Side-chain replacements in a minibinder against CheD

The target is the probable bacterial chemoreceptor glutamine deamidase CheD: MHEAQAKESYRLEYHLKPGYVFFSPEPTLIYAVVGSAVMVCLWDGQKRYGGAAHFIYPKAPRREEATARYGNAAVSALIRLLIEEGSERAHLQAQIFGGGDPGPQEAGSLGLENVRIAREVLQREGIPVSSEDTGGSLGRKLIYKTDTNEVMVLKVDRLRREDWFPYGA

The starting design is a 71-residue minibinder: MKRFKVGIDSPAMDFFKPRLKLFGVEGALKPSNYAIIEIDEKKEFIIYTLFIYRKSTGEKLVLQIVRPPKQ

Predicted structure:
């Protein structure tokens, strides 16, 4: 029988750059690196698929500037992508990662504001946040498995230059 | 949340090694490492935290895996 072999050959991989949102109904490994940036993973537990948004600033100051670099726009766009694919809000759940401050000095950081806007948008849309790993001083290398809703987080005490730019040229 | 410290036995090696491979650090896993397993009180997620010290660089690595307990 051929079931297991065929399934493993179809896993997609996607490197999610800052300021981008990604969704596919196909099982995908989504890779990202975040410091003060945030990745929101959004999963439809009924259809068993998901996507992610990677943003670096909390709230866009004006609607015409609302690109996916801003959390309010990025998270909203991600939700819309799943709804357009046929998801129902009642089946969605989210996870939030990132928002760290790698320096020992400044409080009230960009990272914490990014986490706050992600929570705010998800709460406003009625989507539960089922888990978080946010804040702290470490950088995070993330891999999200969209079919199983598993997130793998590698925390490092120092991110290297190539870690910050894993997205290729 | 319920919390357990566990050693890296053969099933733990089979669980962590492929995931570390995705990050390109599979060689850092040793039987002397340990993990913490945390179970949400509502049993919605299990969190596995693996602590690795990369002797060659002095680097501390923490792999966290957040997954539902079943599909």
């Amino acid at each position: 029988m051929h079931e297991a072999q065929a399934k493993e050959s179809y896993r997609l991989e996607y490197h999610l750059k800052p300021g981008y949102v990604f969704f596919s109904p196909e099982p995908t490994l989504i890779y990202a690196v975040v410091g003060s940036a945030v990745m929101v993973c959004l999963w439809d537990g009924q259809k068993r698929y998901g996507g992610a948004a990677h943003f670096i600033y909390p709230k866009a100051p004006r609607r015409e500037e609302a690109t996916a670099r801003y959390g309010n726009a990025a998270v909203s766009a991600l939700i819309r992508l799943l709804i357009e694919e046929g998801s129902e809000r009642a089946h969605l759940q989210a996870q939030i990662f990132g928002g760290g401050d790698p320096g020992p000095q400044e409080a009230g950081s960009l990272g914490l504001e990014n986490v706050r806007i992600a929570r705010e948008v998800l709460q406003r849309e009625g989507i539960p946040v089922s888990s978080e790993d946010t804040g702290g001083s470490l950088g995070r290398k993330l891999i999200y498995k969209t079919d199983t809703n598993e997130v793998m987080v590698l925390k490092v005490d120092r991110l290297r230059r190539e870690d910050w730019f894993p997205y290729g040229a | 949340m319920k919390r357990f410290k566990v050693g890296i036995d053969s099933p733990a090696m089979d669980f962590f090694k492929p995931r570390l491979k995705l990050f390109g650090v599979e060689g850092a896993l040793k039987p002397s490492n340990y993990a913490i397993i945390e179970i949400d009180e509502k049993k919605e997620f299990i969190i596995y935290t693996l602590f690795i010290y990369r002797k060659s660089t002095g680097e501390k690595l923490v792999l966290q895996i957040v997954r539902p307990p079943k599909q």

The site consists mostly of β-strands. The binder's fourth strand pairs with target Val151, Val153 and Lys155, its first helix covers target Ile143, Met152 and Leu154, and a loop reaches target Gln95, Ser130 and Ser131. All structures and binding outcomes here are computed, not measured. Each round makes replacements in the incumbent, the best binder so far.

Round 1. Phe23→Ile alters a helix residue lying against target Lys141, Ile143, Met152 and Leu154, while Arg54→Leu alters a third-strand residue without steady contacts. The variant ranks far worse. It cannot be placed reliably on the target, possibly because the shorter, branched isoleucine cannot cover the same patch as the ring.

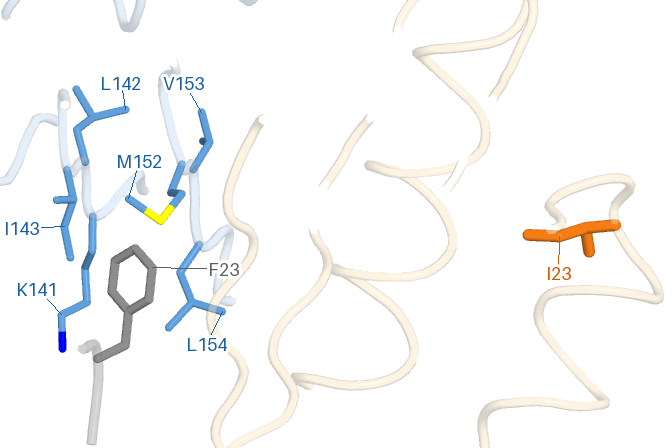
Phe23→Ile is overlaid on the earlier pose, with the old side chain gray, the new orange, and target residues including Ile143 and Met152 blue. Here and below, any dashes link polar atoms that lie close in one sampled model; the description keeps to bonds found in a majority of the models.

Round 2. Met13→Leu changes a helix position with no regular partner, and Val62→Leu a strand position backbone-bonded to target Lys155. Computed binding goes down. Leu62 keeps the bond and adds packing against Lys155, so the contacts leave the decline unexplained.

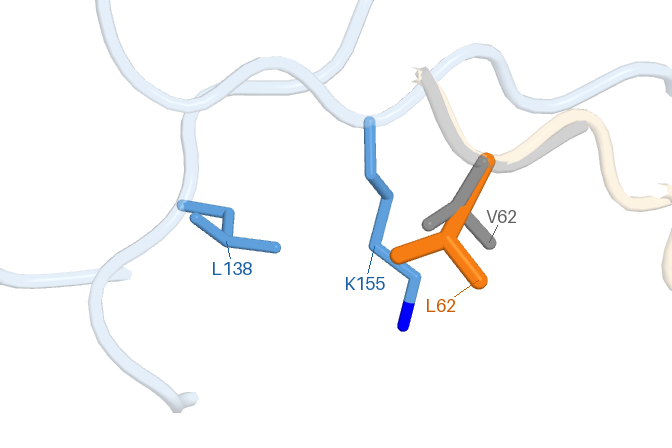
Val62→Leu appears beside target Leu138 and Lys155.

Round 3. Phe23→Asp puts a charge where the ring meets the largely hydrophobic patch, and Val66→Met lengthens a strand residue paired with target Val151. The modelled interface deteriorates. In a shifted pose, Asp23 makes a backbone hydrogen bond with target Lys141 but packs only against Leu154, while Met66 reaches target Phe97 and Asp133. Lost hydrophobic cover probably outweighs the gains.

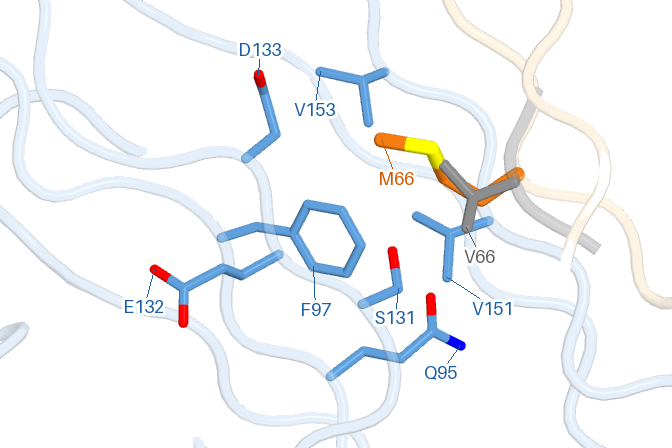
Val66→Met is shown with target Phe97, Asp133 and Val151.

Round 4. Ala12→Glu in the helix and Arg54→Gln in the third strand replace residues lacking steady target contacts. Computed binding goes up sharply, and both enter the incumbent. Neither new residue engages the target, although binder Val62 now rests against target Lys155. Reduced positive charge might help, but the contacts do not explain so large a gain.

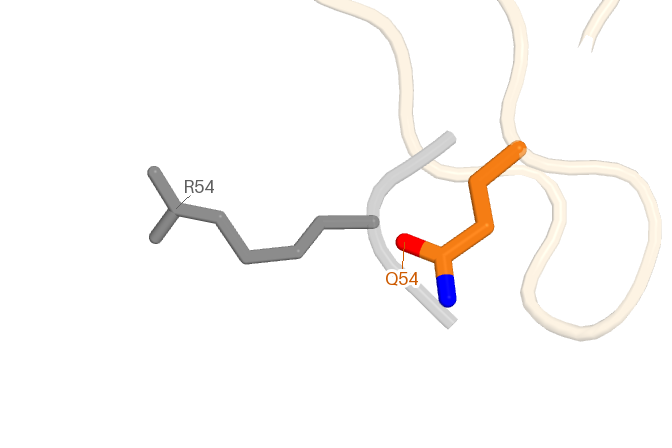
Arg54→Gln is shown with the old binder overlaid on the new pose and no target residue near enough to draw.

Round 5. Leu63→Asp replaces a strand residue that grazes target Val153 and Leu154, and Gln64→Leu one backbone-bonded to Val153. The pair ranks better and is carried forward. The strand pairing slips by one residue: target Lys155 now bonds to binder Asp63 instead of Val62, and target Val153 to binder Ile65. Leu64 packs against target Leu154. This register plausibly suits both replacements, placing acid beside lysine and leucine beside leucine.

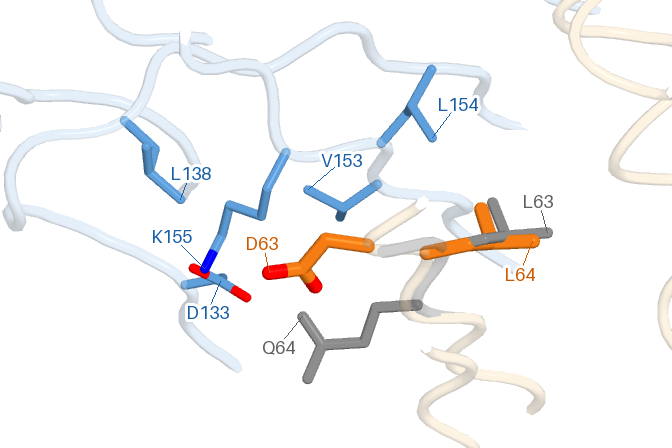
Leu63→Asp and Gln64→Leu appear with target Val153, Leu154 and Lys155.

Round 6. Phe45→Ala removes the loop's ring from target Gln95, Ser130 and Ser131, while Asp63→Ser removes the charge beside target Lys155. The result ranks worse. Ser63 preserves the Lys155 contacts, but Ala45 has no steady partner, and binder Ile65 and Pro68 lose packing. Alanine is probably too short, though the lost charge may also matter.

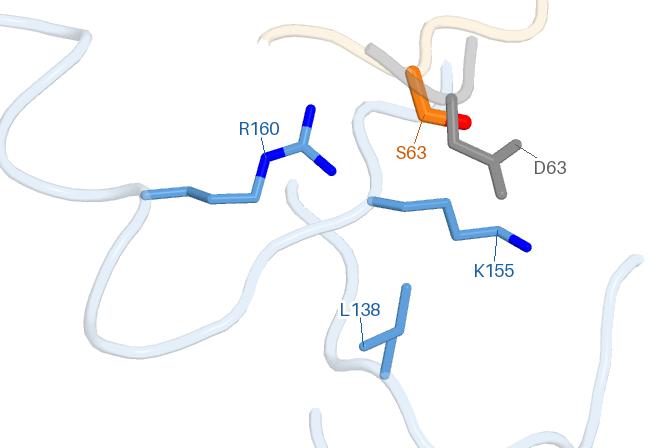
Asp63→Ser is drawn with target Leu138, Lys155 and Arg160.

Round 7. Leu22→Val shortens a helix residue touching target Ile143 and Met152, and Asp63→Asn neutralizes the partner of target Lys155. Computed binding goes down. Asn63 holds its contacts, whereas Val22 reaches only Ile143. Either thinner packing or weaker charge attraction could be responsible.

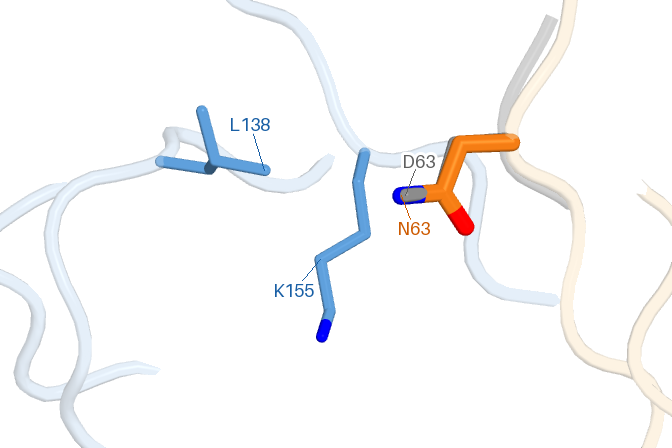
Asp63→Asn appears near target Leu138 and Lys155.

Round 8. Phe45→His changes the ring against target Gln95, Ser130 and Ser131, and Val66→Thr a residue now lying against target Glu150 and Met152. The ranking is essentially unchanged, so the incumbent stays. His45 retains only Ser131, while Thr66 keeps Met152 and hydrogen-bonds to Glu150, perhaps offsetting the loss.

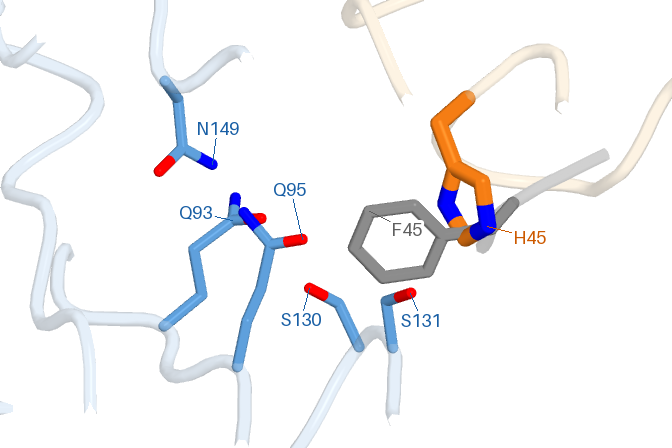
Phe45→His is shown with target Gln95, Ser130 and Ser131.

Round 9. Leu22→Trp enlarges the helix contact with target Ile143 and Met152, and Ile65→Trp the strand contact with target Val153 and Lys155. Computed binding holds about level, and neither is kept. Trp22 adds target Leu29, and Trp65 reaches target Phe97, Asp133 and Val151. Binder Arg67 loses its contact with Phe97, suggesting that the bulky rings partly trade one contact for another.

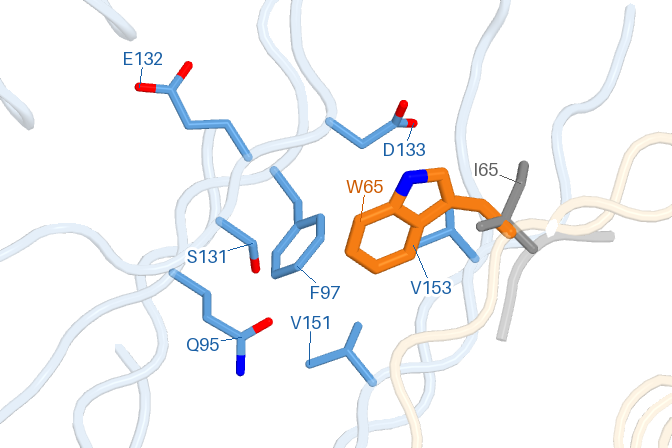
Ile65→Trp appears among target Phe97, Asp133, Val151 and Val153.

Round 10. Arg19→Tyr replaces a helix residue that forms a salt bridge with target Glu150, touches Met152 and lies near the like-charged Lys145. Phe23→Ile again removes the ring from the neighbouring patch. The modelled interface deteriorates severely. No dependable pose emerges, as in round 1, which casts suspicion on the shared isoleucine without isolating it.

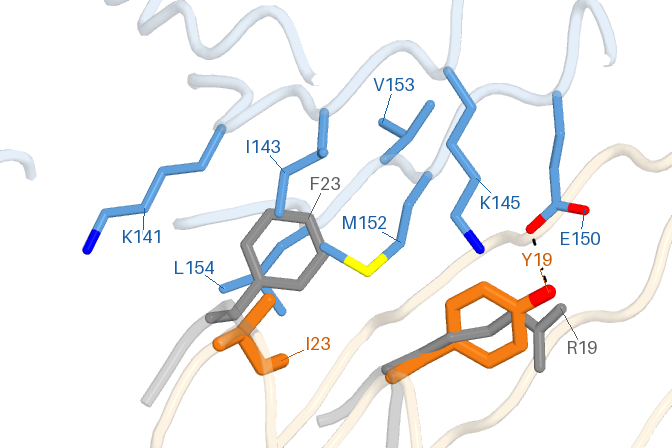
Arg19→Tyr and Phe23→Ile are drawn with target Ile143, Glu150 and Met152.

Round 11. Phe23→Trp enlarges the ring over target Ile143 and Met152, while Asp63→Ala trims the partner of target Lys155. This design ranks far worse. Trp23 keeps the old contacts and adds target Val153, but the pose shifts: Lys155 pairs with binder Val62 again, and binder Ile65 loses its backbone bond. Either ring bulk or the missing aspartate may undo the newer register.

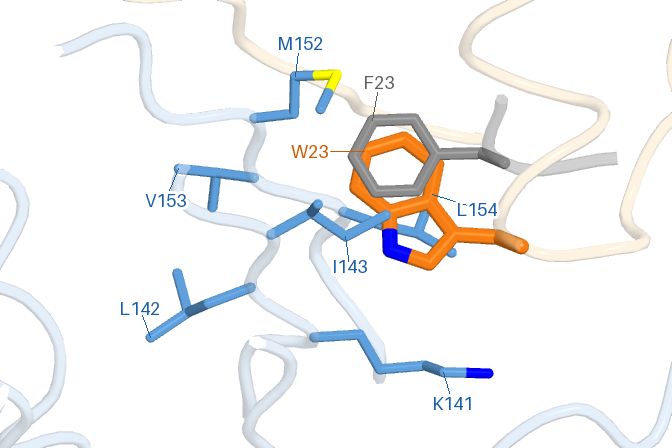
Phe23→Trp is shown against target Lys141, Ile143, Met152 and Leu154.

Round 12. Leu22→Val and Phe23→Leu shrink helix neighbours that both touch target Ile143 and Met152. Computed binding goes down steeply. Val22 loses Met152, Leu23 misses target Lys141, and binder Ile65 sheds packing too. Hydrophobic character without sufficient reach appears inadequate here.

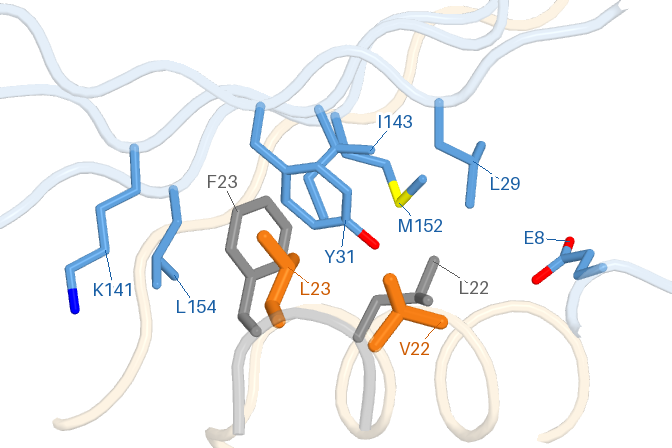
Leu22→Val and Phe23→Leu appear with target Lys141, Ile143 and Met152.

Round 13. Phe45→Met changes the loop contact with target Gln95, Ser130 and Ser131. Arg67→His replaces a strand residue that touches target Phe97, hydrogen-bonds to Ser131, Glu132 and Val151, and forms a salt bridge with Asp133. The modelled interface improves, giving a new incumbent. Met45 keeps the loop's partners, and binder Glu44 gains Ser130. His67 retains Phe97, Ser131 and Val151 but gives up the others. Flexible methionine or compact histidine may fit more comfortably, though their contributions cannot be separated.

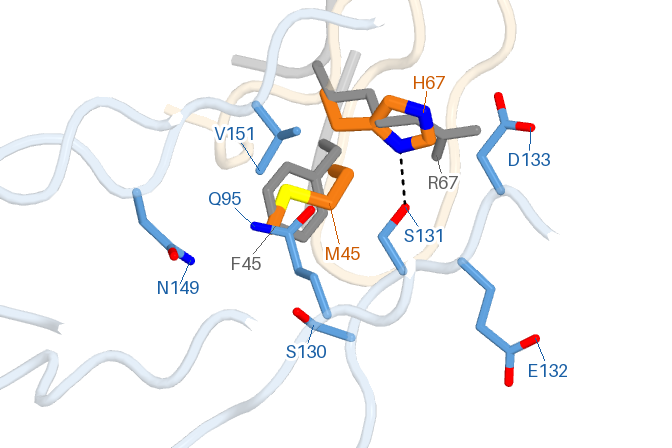
Phe45→Met and Arg67→His are shown with target Gln95, Ser131 and Asp133.

Round 14. Arg19→Lys alters the salt bridge to target Glu150, and Phe23→Leu replaces the ring spanning target Lys141, Ile143, Met152 and Leu154. The variant ranks far worse. Lys19 preserves arginine's contacts, but Leu23 loses Lys141 and Met152, making the missing ring the likelier cause.

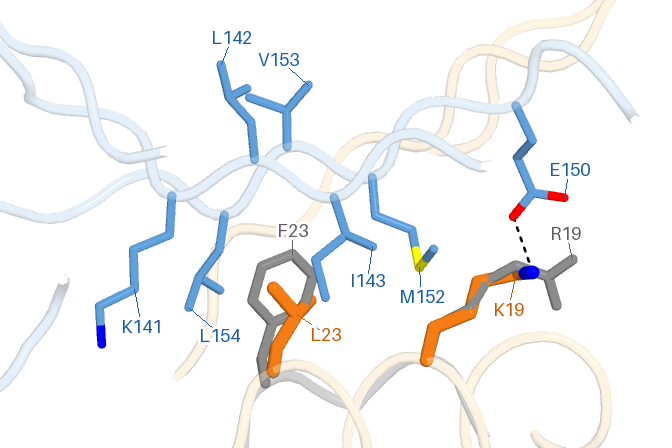
Arg19→Lys and Phe23→Leu appear beside target Lys141, Glu150 and Met152.

Round 15. Arg19→Met removes the charge facing target Glu150, and Leu22→Ala truncates a residue resting on target Met152. A large drop in computed binding follows. Met19 touches Met152 but cannot form the salt bridge, and Ala22 only brushes target Ile143. Both losses plausibly loosen the helix.

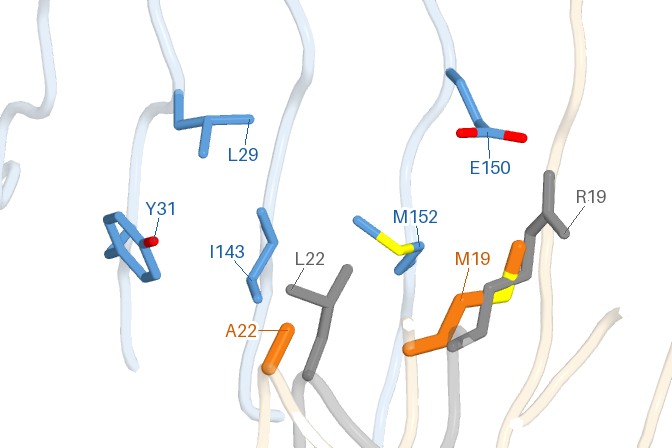
Arg19→Met and Leu22→Ala are drawn with target Ile143, Glu150 and Met152.

Round 16. Arg19→Tyr again replaces the partner of target Glu150, alongside Val25→Ala in a loop that skims target Leu154. The modelled interface deteriorates greatly. Tyr19 hydrogen-bonds to Glu150, Ala25 has no lasting contact, and binder Leu22 loses target Met152. A neutral hydrogen bond seems a poor substitute for the charge pair.

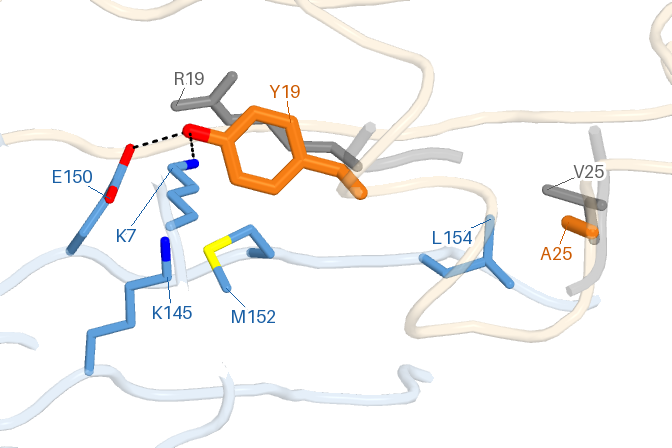
Arg19→Tyr and Val25→Ala appear with target Glu150, Met152 and Leu154.

The best design is the incumbent from round 13, which ranks far better than the start and has a confidently predicted interface. It carries Ala12→Glu, Phe45→Met, Arg54→Gln, Leu63→Asp, Gln64→Leu and Arg67→His.

Its sequence is: MKRFKVGIDSPEMDFFKPRLKLFGVEGALKPSNYAIIEIDEKKEMIIYTLFIYQKSTGEKLVDLIVHPPKQ

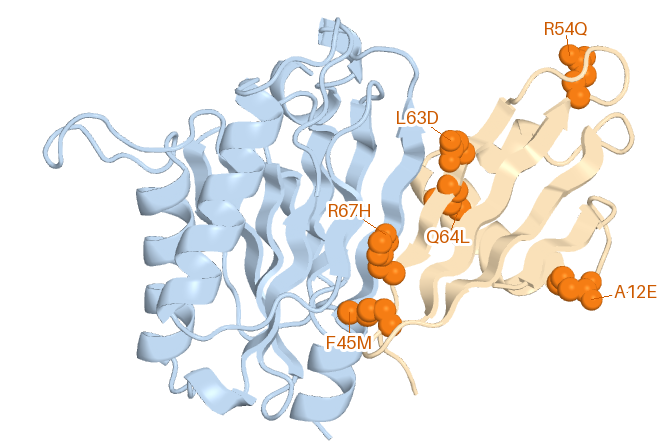
The final complex shows the target in pale blue, the binder in pale orange, and side chains differing from the start as orange spheres.

On the binder's helix, the predictions favor phenylalanine at 23 over the target's hydrophobic patch, a nonpolar residue at least as large as leucine at 22, and arginine at 19 opposite target Glu150. Along the strand, they favor backbone pairing of binder Asp63, Ile65 and His67 with target Lys155, Val153 and Val151, together with leucine at 64. Loop position 45 appears to need the reach of a side chain such as methionine, and Glu12 with Gln54 is favored despite making no steady contact. The changes to avoid, all inferred from paired replacements, are substituting Phe23, shortening Leu22, cutting position 45 to alanine, and neutralizing Arg19 or Asp63.